The target is an archaeal MoaD family protein.

Target sequence: MVSIRFSSALNNITRTRSTSIDLGDTTVKSLFDRLTTEYGEEFERRLLHDGEVRRFVNVYVNGEDIRHLSGLATEITDADEISILPAVSGG

Starting binder sequence: SNDSASRDEIEDFIFDAMSELLDLHDENPGSAERIDAVLDRAQARLSALFRSEAAFDIEAYRAIFRSALAEIQRIIANA

This is the structural model for those sequences.
């Protein structure tokens, strides 16, 4: 299962700091589509703008910023850990 | 007084605060470029503060947010 950790700022949307989802091999975009289905369109609006991650949001796969990978097309597996955090914390 | 905050509290404040300012950007597309410039400066100030000796002073982060909000509100009012 893919493990996802959320900034506590998303708590009023997700009601949790973390979740696990069984998607098989997929992409960050497909993960976000699934999370949007689970948590509603407000989840997508807080994280994406015009199909891209919003400018003060970082998304990490196993600690690496997806902007240094393939962006939303970054491939992920069930063993991966995803974090959604504010842009100032990742370095 | 002891207004120190944890790293998690600082990060959560920044996330919430910047999300509010981004909502104002989205709601005011005719002013988007001017609002983007405010957001760029605010991000630079937040990043510098996070690396400074005052990195755990939550009031310093609140001050940056209030300044950016006031500037965006003036842009919107003058649009």

All structures and outcomes here are computed rather than measured, with each mutation's effect inferred from the predicted interface.

## Variant 1

The starting binder has no reliable placement on the target. What happens with L39I/L46R, both in its second helix?

The variant underperforms in silico and is dropped. Its placement is also uncertain, so contacts cannot explain the difference.

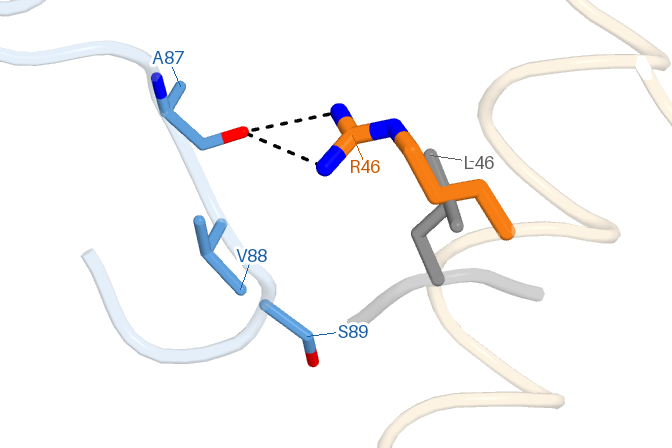
Binder mutation L46R near target A87, V88 and S89, with the old side chain gray, the new one orange and target residues blue. Dashes in these pictures mark polar contacts in a single prediction; some don't hold up in repeat predictions, and the text doesn't count them.

## Variant 2

Does L22Y/L39F help, putting aromatic rings in helices 1 and 2 in place of leucines with no dependable contacts?

Predicted binding is about the same. The binder still has no settled position, and the starting design is kept.

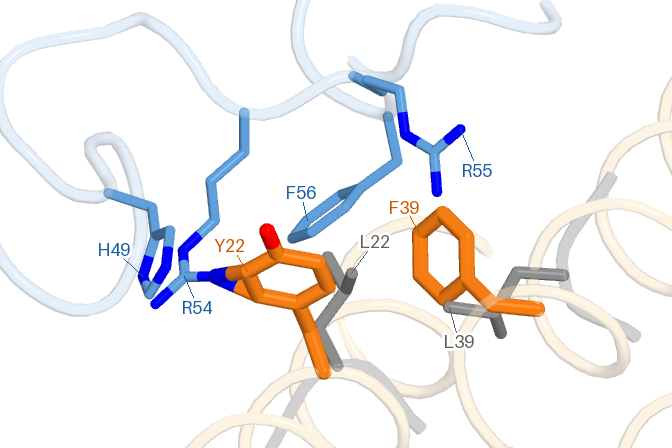
L22Y/L39F near target H49, R54, R55 and F56.

## Variant 3

Still without an established interface, what comes of D8E/F15W/L22E/L46F, three mutations in helix 1 and one in helix 2?

This variant is more likely to bind, by the model, and becomes the best design so far. W15 nestles among target S7, A9, L10, F56, V57, L85 and P86. E8 hydrogen-bonds to target S8 and forms a salt bridge with target R17, while E22 pairs with target R54 and lies against target F56. F46 makes no consistent contact. A large ring in a mostly nonpolar patch, flanked by complementary charges, plausibly anchors the helix, though no single mutation can take the credit.

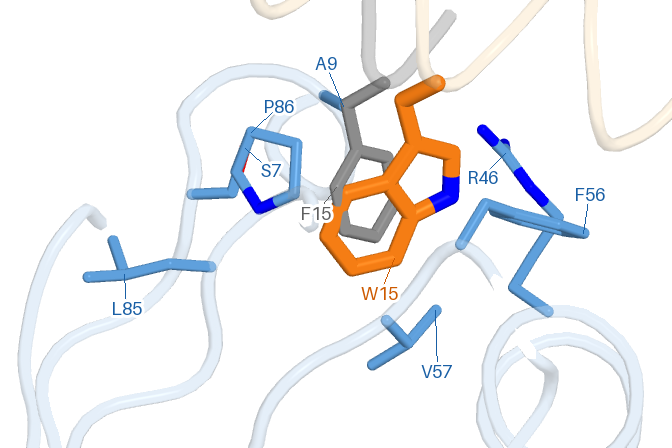
F15W among target S7, A9, R46, F56, V57, L85 and P86.

## Variant 4

Binder E11 rests on target P86, E22 on target R54 and F56, and F50 on target V88, while D23 has no regular partner. How does E11V/E22L/D23E/F50D fare?

It is predicted to weaken binding and is discarded. The binder's placement becomes uncertain. Losing a salt bridge and putting a charge beside a nonpolar valine may both contribute.

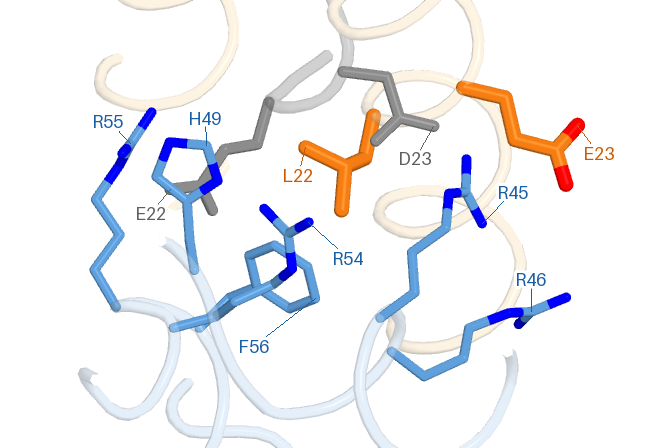
E22L/D23E near target R45, R46, H49, R54, R55 and F56.

## Variant 5

Binder D12 hydrogen-bonds to target S8 and the A9 backbone, and D26 to target H49. E22 and D26 both pair with target R54, and L39 leans on target R55. What does D12N/E22M/D26R/L39Q do?

The set is expected to reduce affinity and is not kept. No reliable arrangement emerges, possibly because target R54 loses both acidic partners and faces another positive charge.

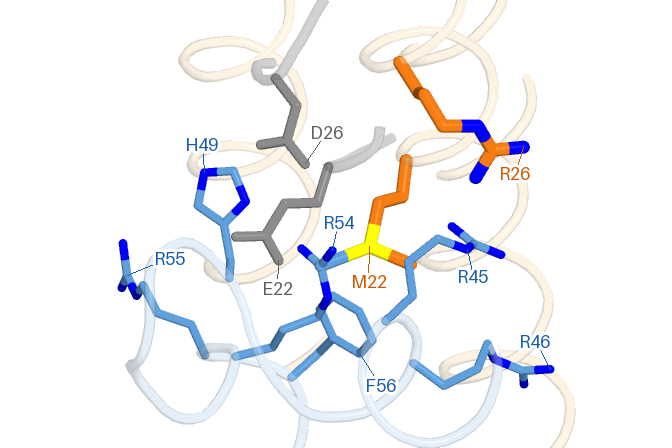
E22M/D26R near target H49, R54, R55 and F56.

## Variant 6

W15 fills the patch around target L10, F56 and P86, while H25, also in helix 1, grazes target H49. What follows from W15F/H25Y?

Predicted affinity hardly moves, and neither mutation is retained. F15 keeps most of the patch, losing target S7 and L85 but reaching target R46, and Y25 settles against target H49. A smaller aromatic ring appears tolerable, although the tyrosine could be masking a cost.

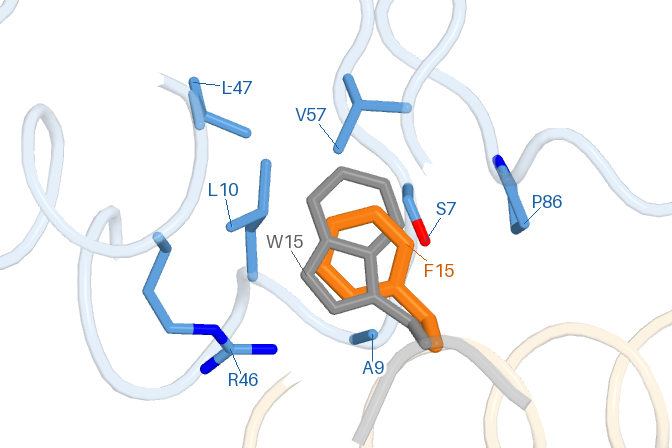
W15F among target S7, A9, L10, R46, L47, V57 and P86.

## Variant 7

Binder E8 bonds with target S8 and R17, and S47 in helix 2 brushes target V88 and S89. Does E8S/S47T matter?

The variant performs about equally in silico, so the best design so far stands. The new serine only skims target S8, and T47 skims target V88. The salt bridge to target R17 seems dispensable, perhaps because water competes for those charges.

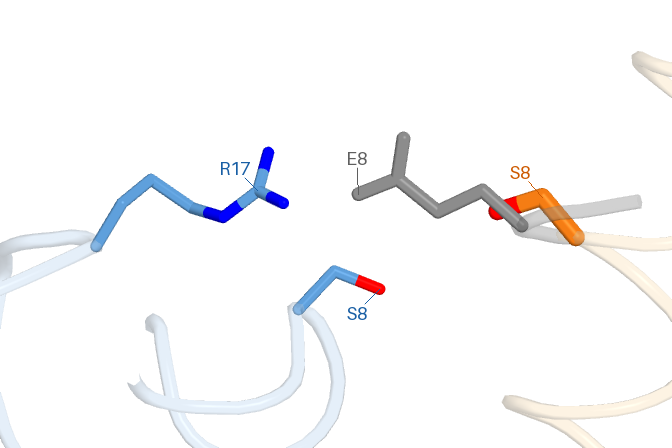
E8S beside target S8 and R17.

## Variant 8

In helix 1, E11 lies against target P86 and D16 forms a salt bridge with target R46. What if E11N/D16S neutralizes both?

The binder is predicted to bind more weakly, and the pair is dropped. It no longer has a dependable placement. The shorter asparagine may cover the proline less well, but the two mutations cannot be separated here.

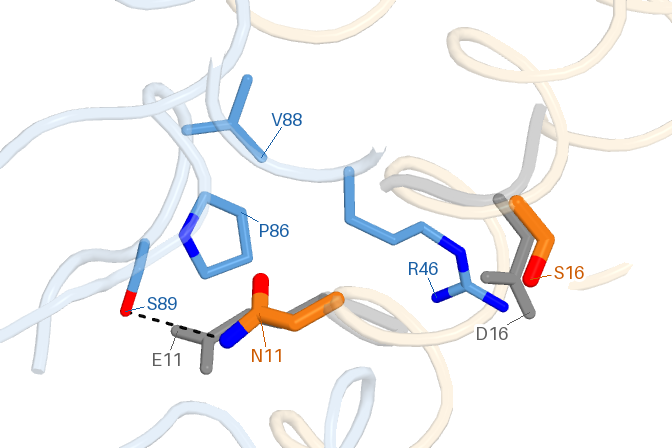
E11N/D16S near target R46, P86, V88 and S89.

## Variant 9

Neither I14 nor D23 in helix 1 consistently touches the target. What is the effect of I14V/D23E?

The pair is predicted to strengthen binding and is carried forward. V14 meets target V88, and E23 forms a salt bridge with target R45. Binder E11 and F50 also gain contact with target S89. Glutamate's longer reach and a closer fit around the smaller valine could each help.

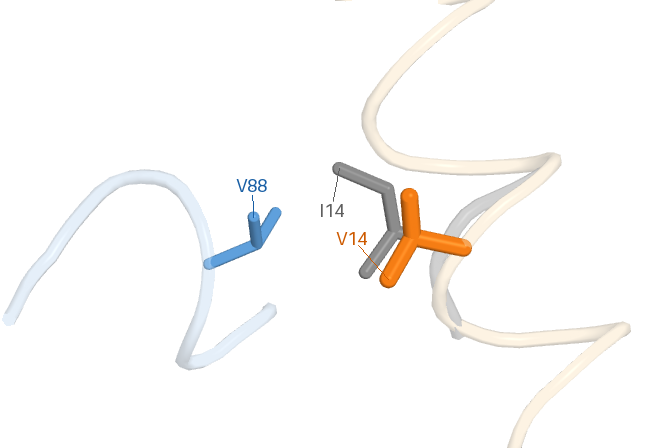
I14V beside target V88.

## Variant 10

How does D16L fare alone, replacing the acidic partner of target R46 with a nonpolar side chain?

Expected affinity is essentially unchanged, and D16 stays. Leucine makes only glancing contact with the arginine, so this salt bridge appears to add little. That points tentatively to E11N as the costlier mutation in variant 8.

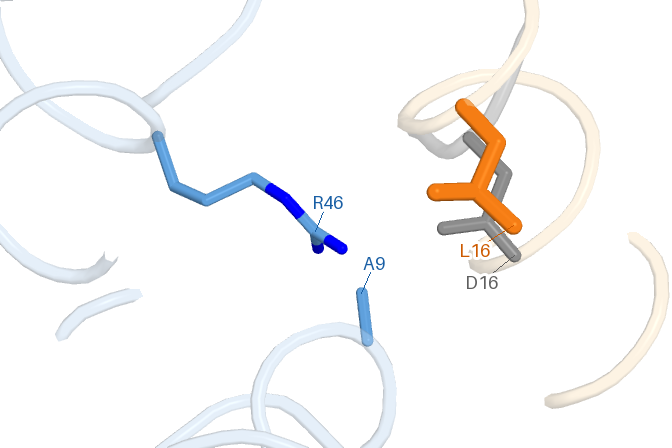
D16L near target A9 and R46.

## Variant 11

F65 sits in helix 3 with no lasting target contact. What does adding a hydroxyl through F65Y do?

It outperforms the best design so far in silico and is adopted. Y65 has no lasting target contact either, and binder D12 loses its packing against target S8. The contacts do not explain the gain.

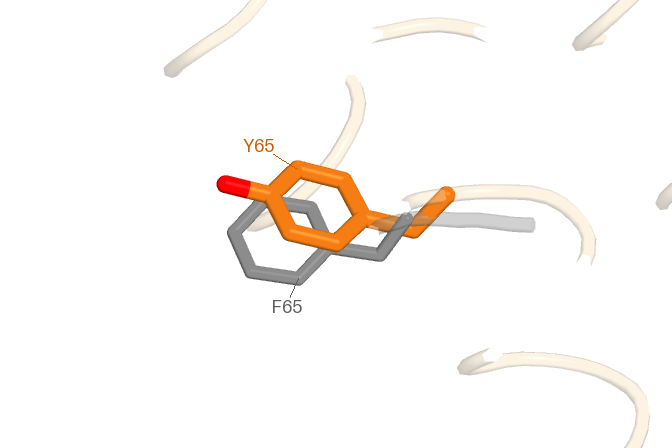
F65Y, with no target residue close enough to draw.

## Variant 12

W15 occupies the nonpolar patch, now including target L47, and neighboring D16 pairs with target R46. What happens when W15L/D16W shifts the tryptophan along by one position?

By the model, the variant is far less likely to bind, and it is rejected. Its position on the target becomes uncertain. Since phenylalanine at 15 and leucine at 16 are tolerated, the likely causes are losing the aromatic anchor, crowding position 16, or both.

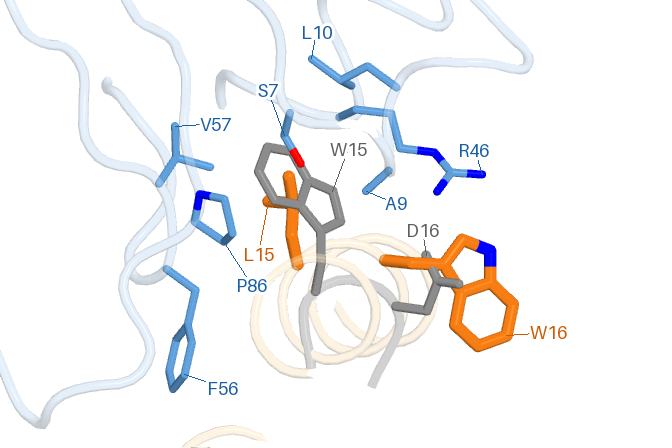
W15L/D16W among target S7, A9, L10, R46, F56, V57 and P86.

## Variant 13

Binder S47 lightly touches target A87 and V88. How does S47I change things?

It is expected to enhance affinity and is kept. I47 still only brushes those residues. Elsewhere, binder Q43 gains a hydrogen bond to the target R55 backbone, D12 regains packing against target S8, and D26 loses its salt bridge with target R54. Isoleucine may suit the nonpolar surroundings better than serine or threonine, though the benefit could be indirect.

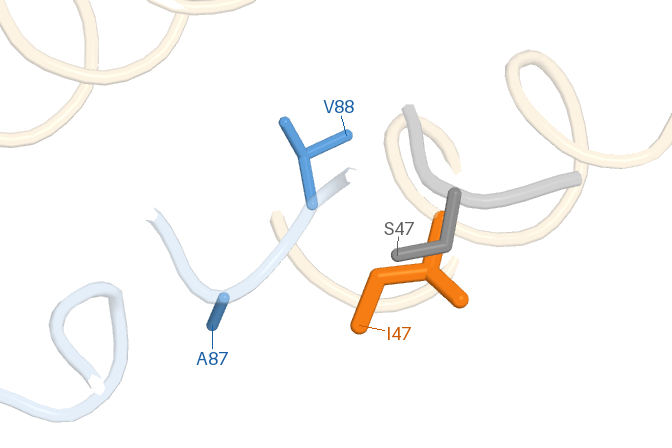
S47I beside target A87 and V88.

## Variant 14

In helix 2, Q43 hydrogen-bonds to the target R55 backbone and lies against target R55 and F56, while F50 covers target V88 and S89. What results from Q43L/F50Y?

The variant is predicted to bind more tightly, and both mutations are retained. L43 and Y50 keep the same packing partners, although the backbone bond goes, as does one from binder E11 to target S89. I47 now rests on target V88, and D26 pairs with target R54 again. Better nonpolar packing may outweigh the lost hydrogen bonds.

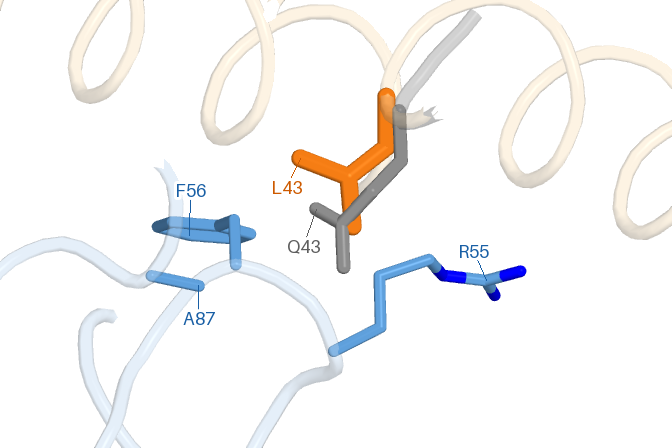
Q43L near target R55, F56 and A87.

## Variant 15

Also in helix 2, D40 forms a salt bridge with target R55, and R51 just reaches target G91. What does D40H/R51M bring?

Predicted binding weakens, so the pair is set aside. H40 offers target R55 a hydrogen bond instead, and M51 finds no regular partner. Binder D36 loses its backbone hydrogen bond with that arginine, D26 its salt bridge with target R54, and W15 its contact with target L47. Less negative charge beside the two arginines is a plausible cause.

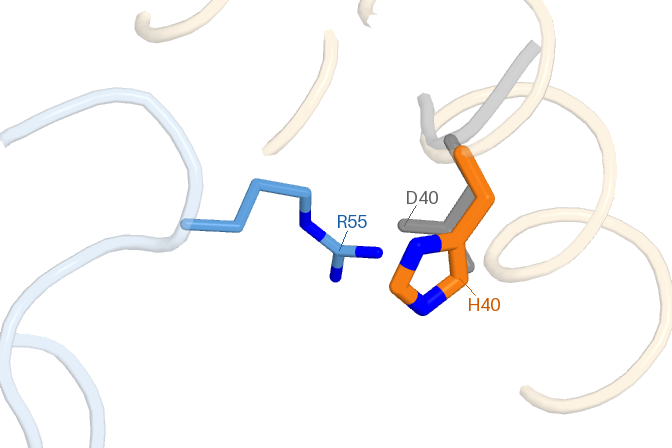
D40H beside target R55.

## Variant 16

Binder E22 bridges target R54 and R55 and touches target F56, while H25 grazes target H49. How does E22A/H25R compare?

It underperforms in silico and is not adopted. A22 still touches target F56 and R25 hydrogen-bonds to target H49, but both salt bridges disappear. Binder M18 and L39 also lose target R55, and W15 loses target L47. Removing an acid while adding a base probably suits this positive surface poorly.

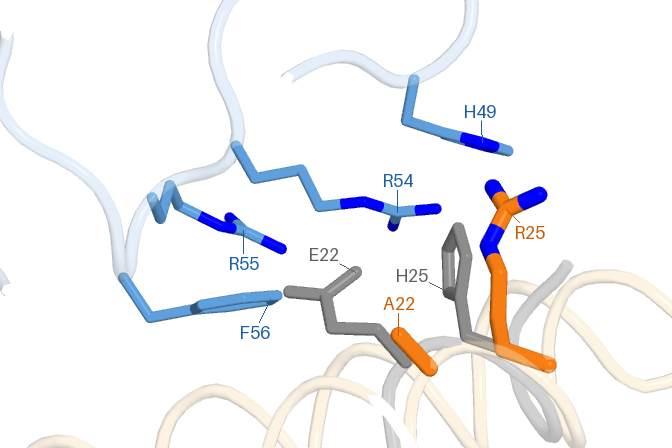
E22A/H25R near target H49, R54, R55 and F56.

## What this target wants

The best design overall is variant 14, which carries D8E/I14V/F15W/L22E/D23E/Q43L/L46F/S47I/F50Y/F65Y. It has a confidently predicted interface and is far more likely to bind than the start, by the model.

Final binder sequence: SNDSASREEIEDFVWDAMSELEELHDENPGSAERIDAVLDRALARFIALYRSEAAFDIEAYRAIYRSALAEIQRIIANA

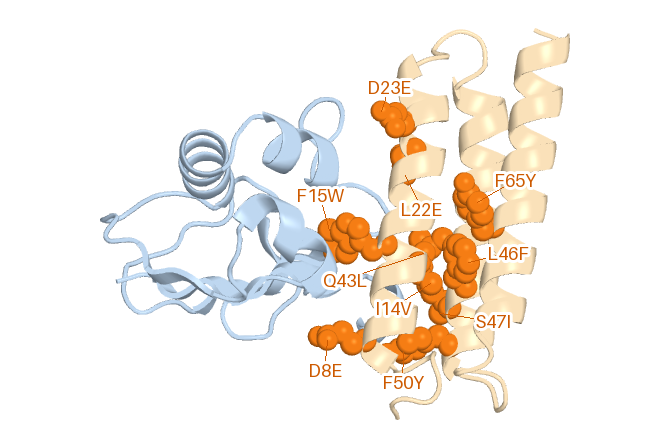
The whole final complex, with the target pale blue, the binder pale orange and side chains that differ from the start as orange spheres.

The predictions favor an aromatic anchor at binder position 15, set into the patch around target A9, L10, F56, V57 and P86. They also favor acids at binder positions 22, 26, 36 and 40, facing target R54 and R55, while binder D12 supplies hydrogen bonds to target S8 and A9.

Largely nonpolar side chains complete the modelled interface: binder M18, L39 and L43 along target R55 and F56, and binder V14, I47 and Y50 around target V88. Binder E11, against target P86, appears worth keeping, as does Y65, though its benefit is unexplained. The salt bridges to target R17 and R46 seem optional.

The predictions argue against stripping acids from around target R54 and R55, adding positive charge there, or trading the aromatic anchor for bulk at position 16. Most of these lessons come from combined mutations, so they apply more firmly to patches than to single residues.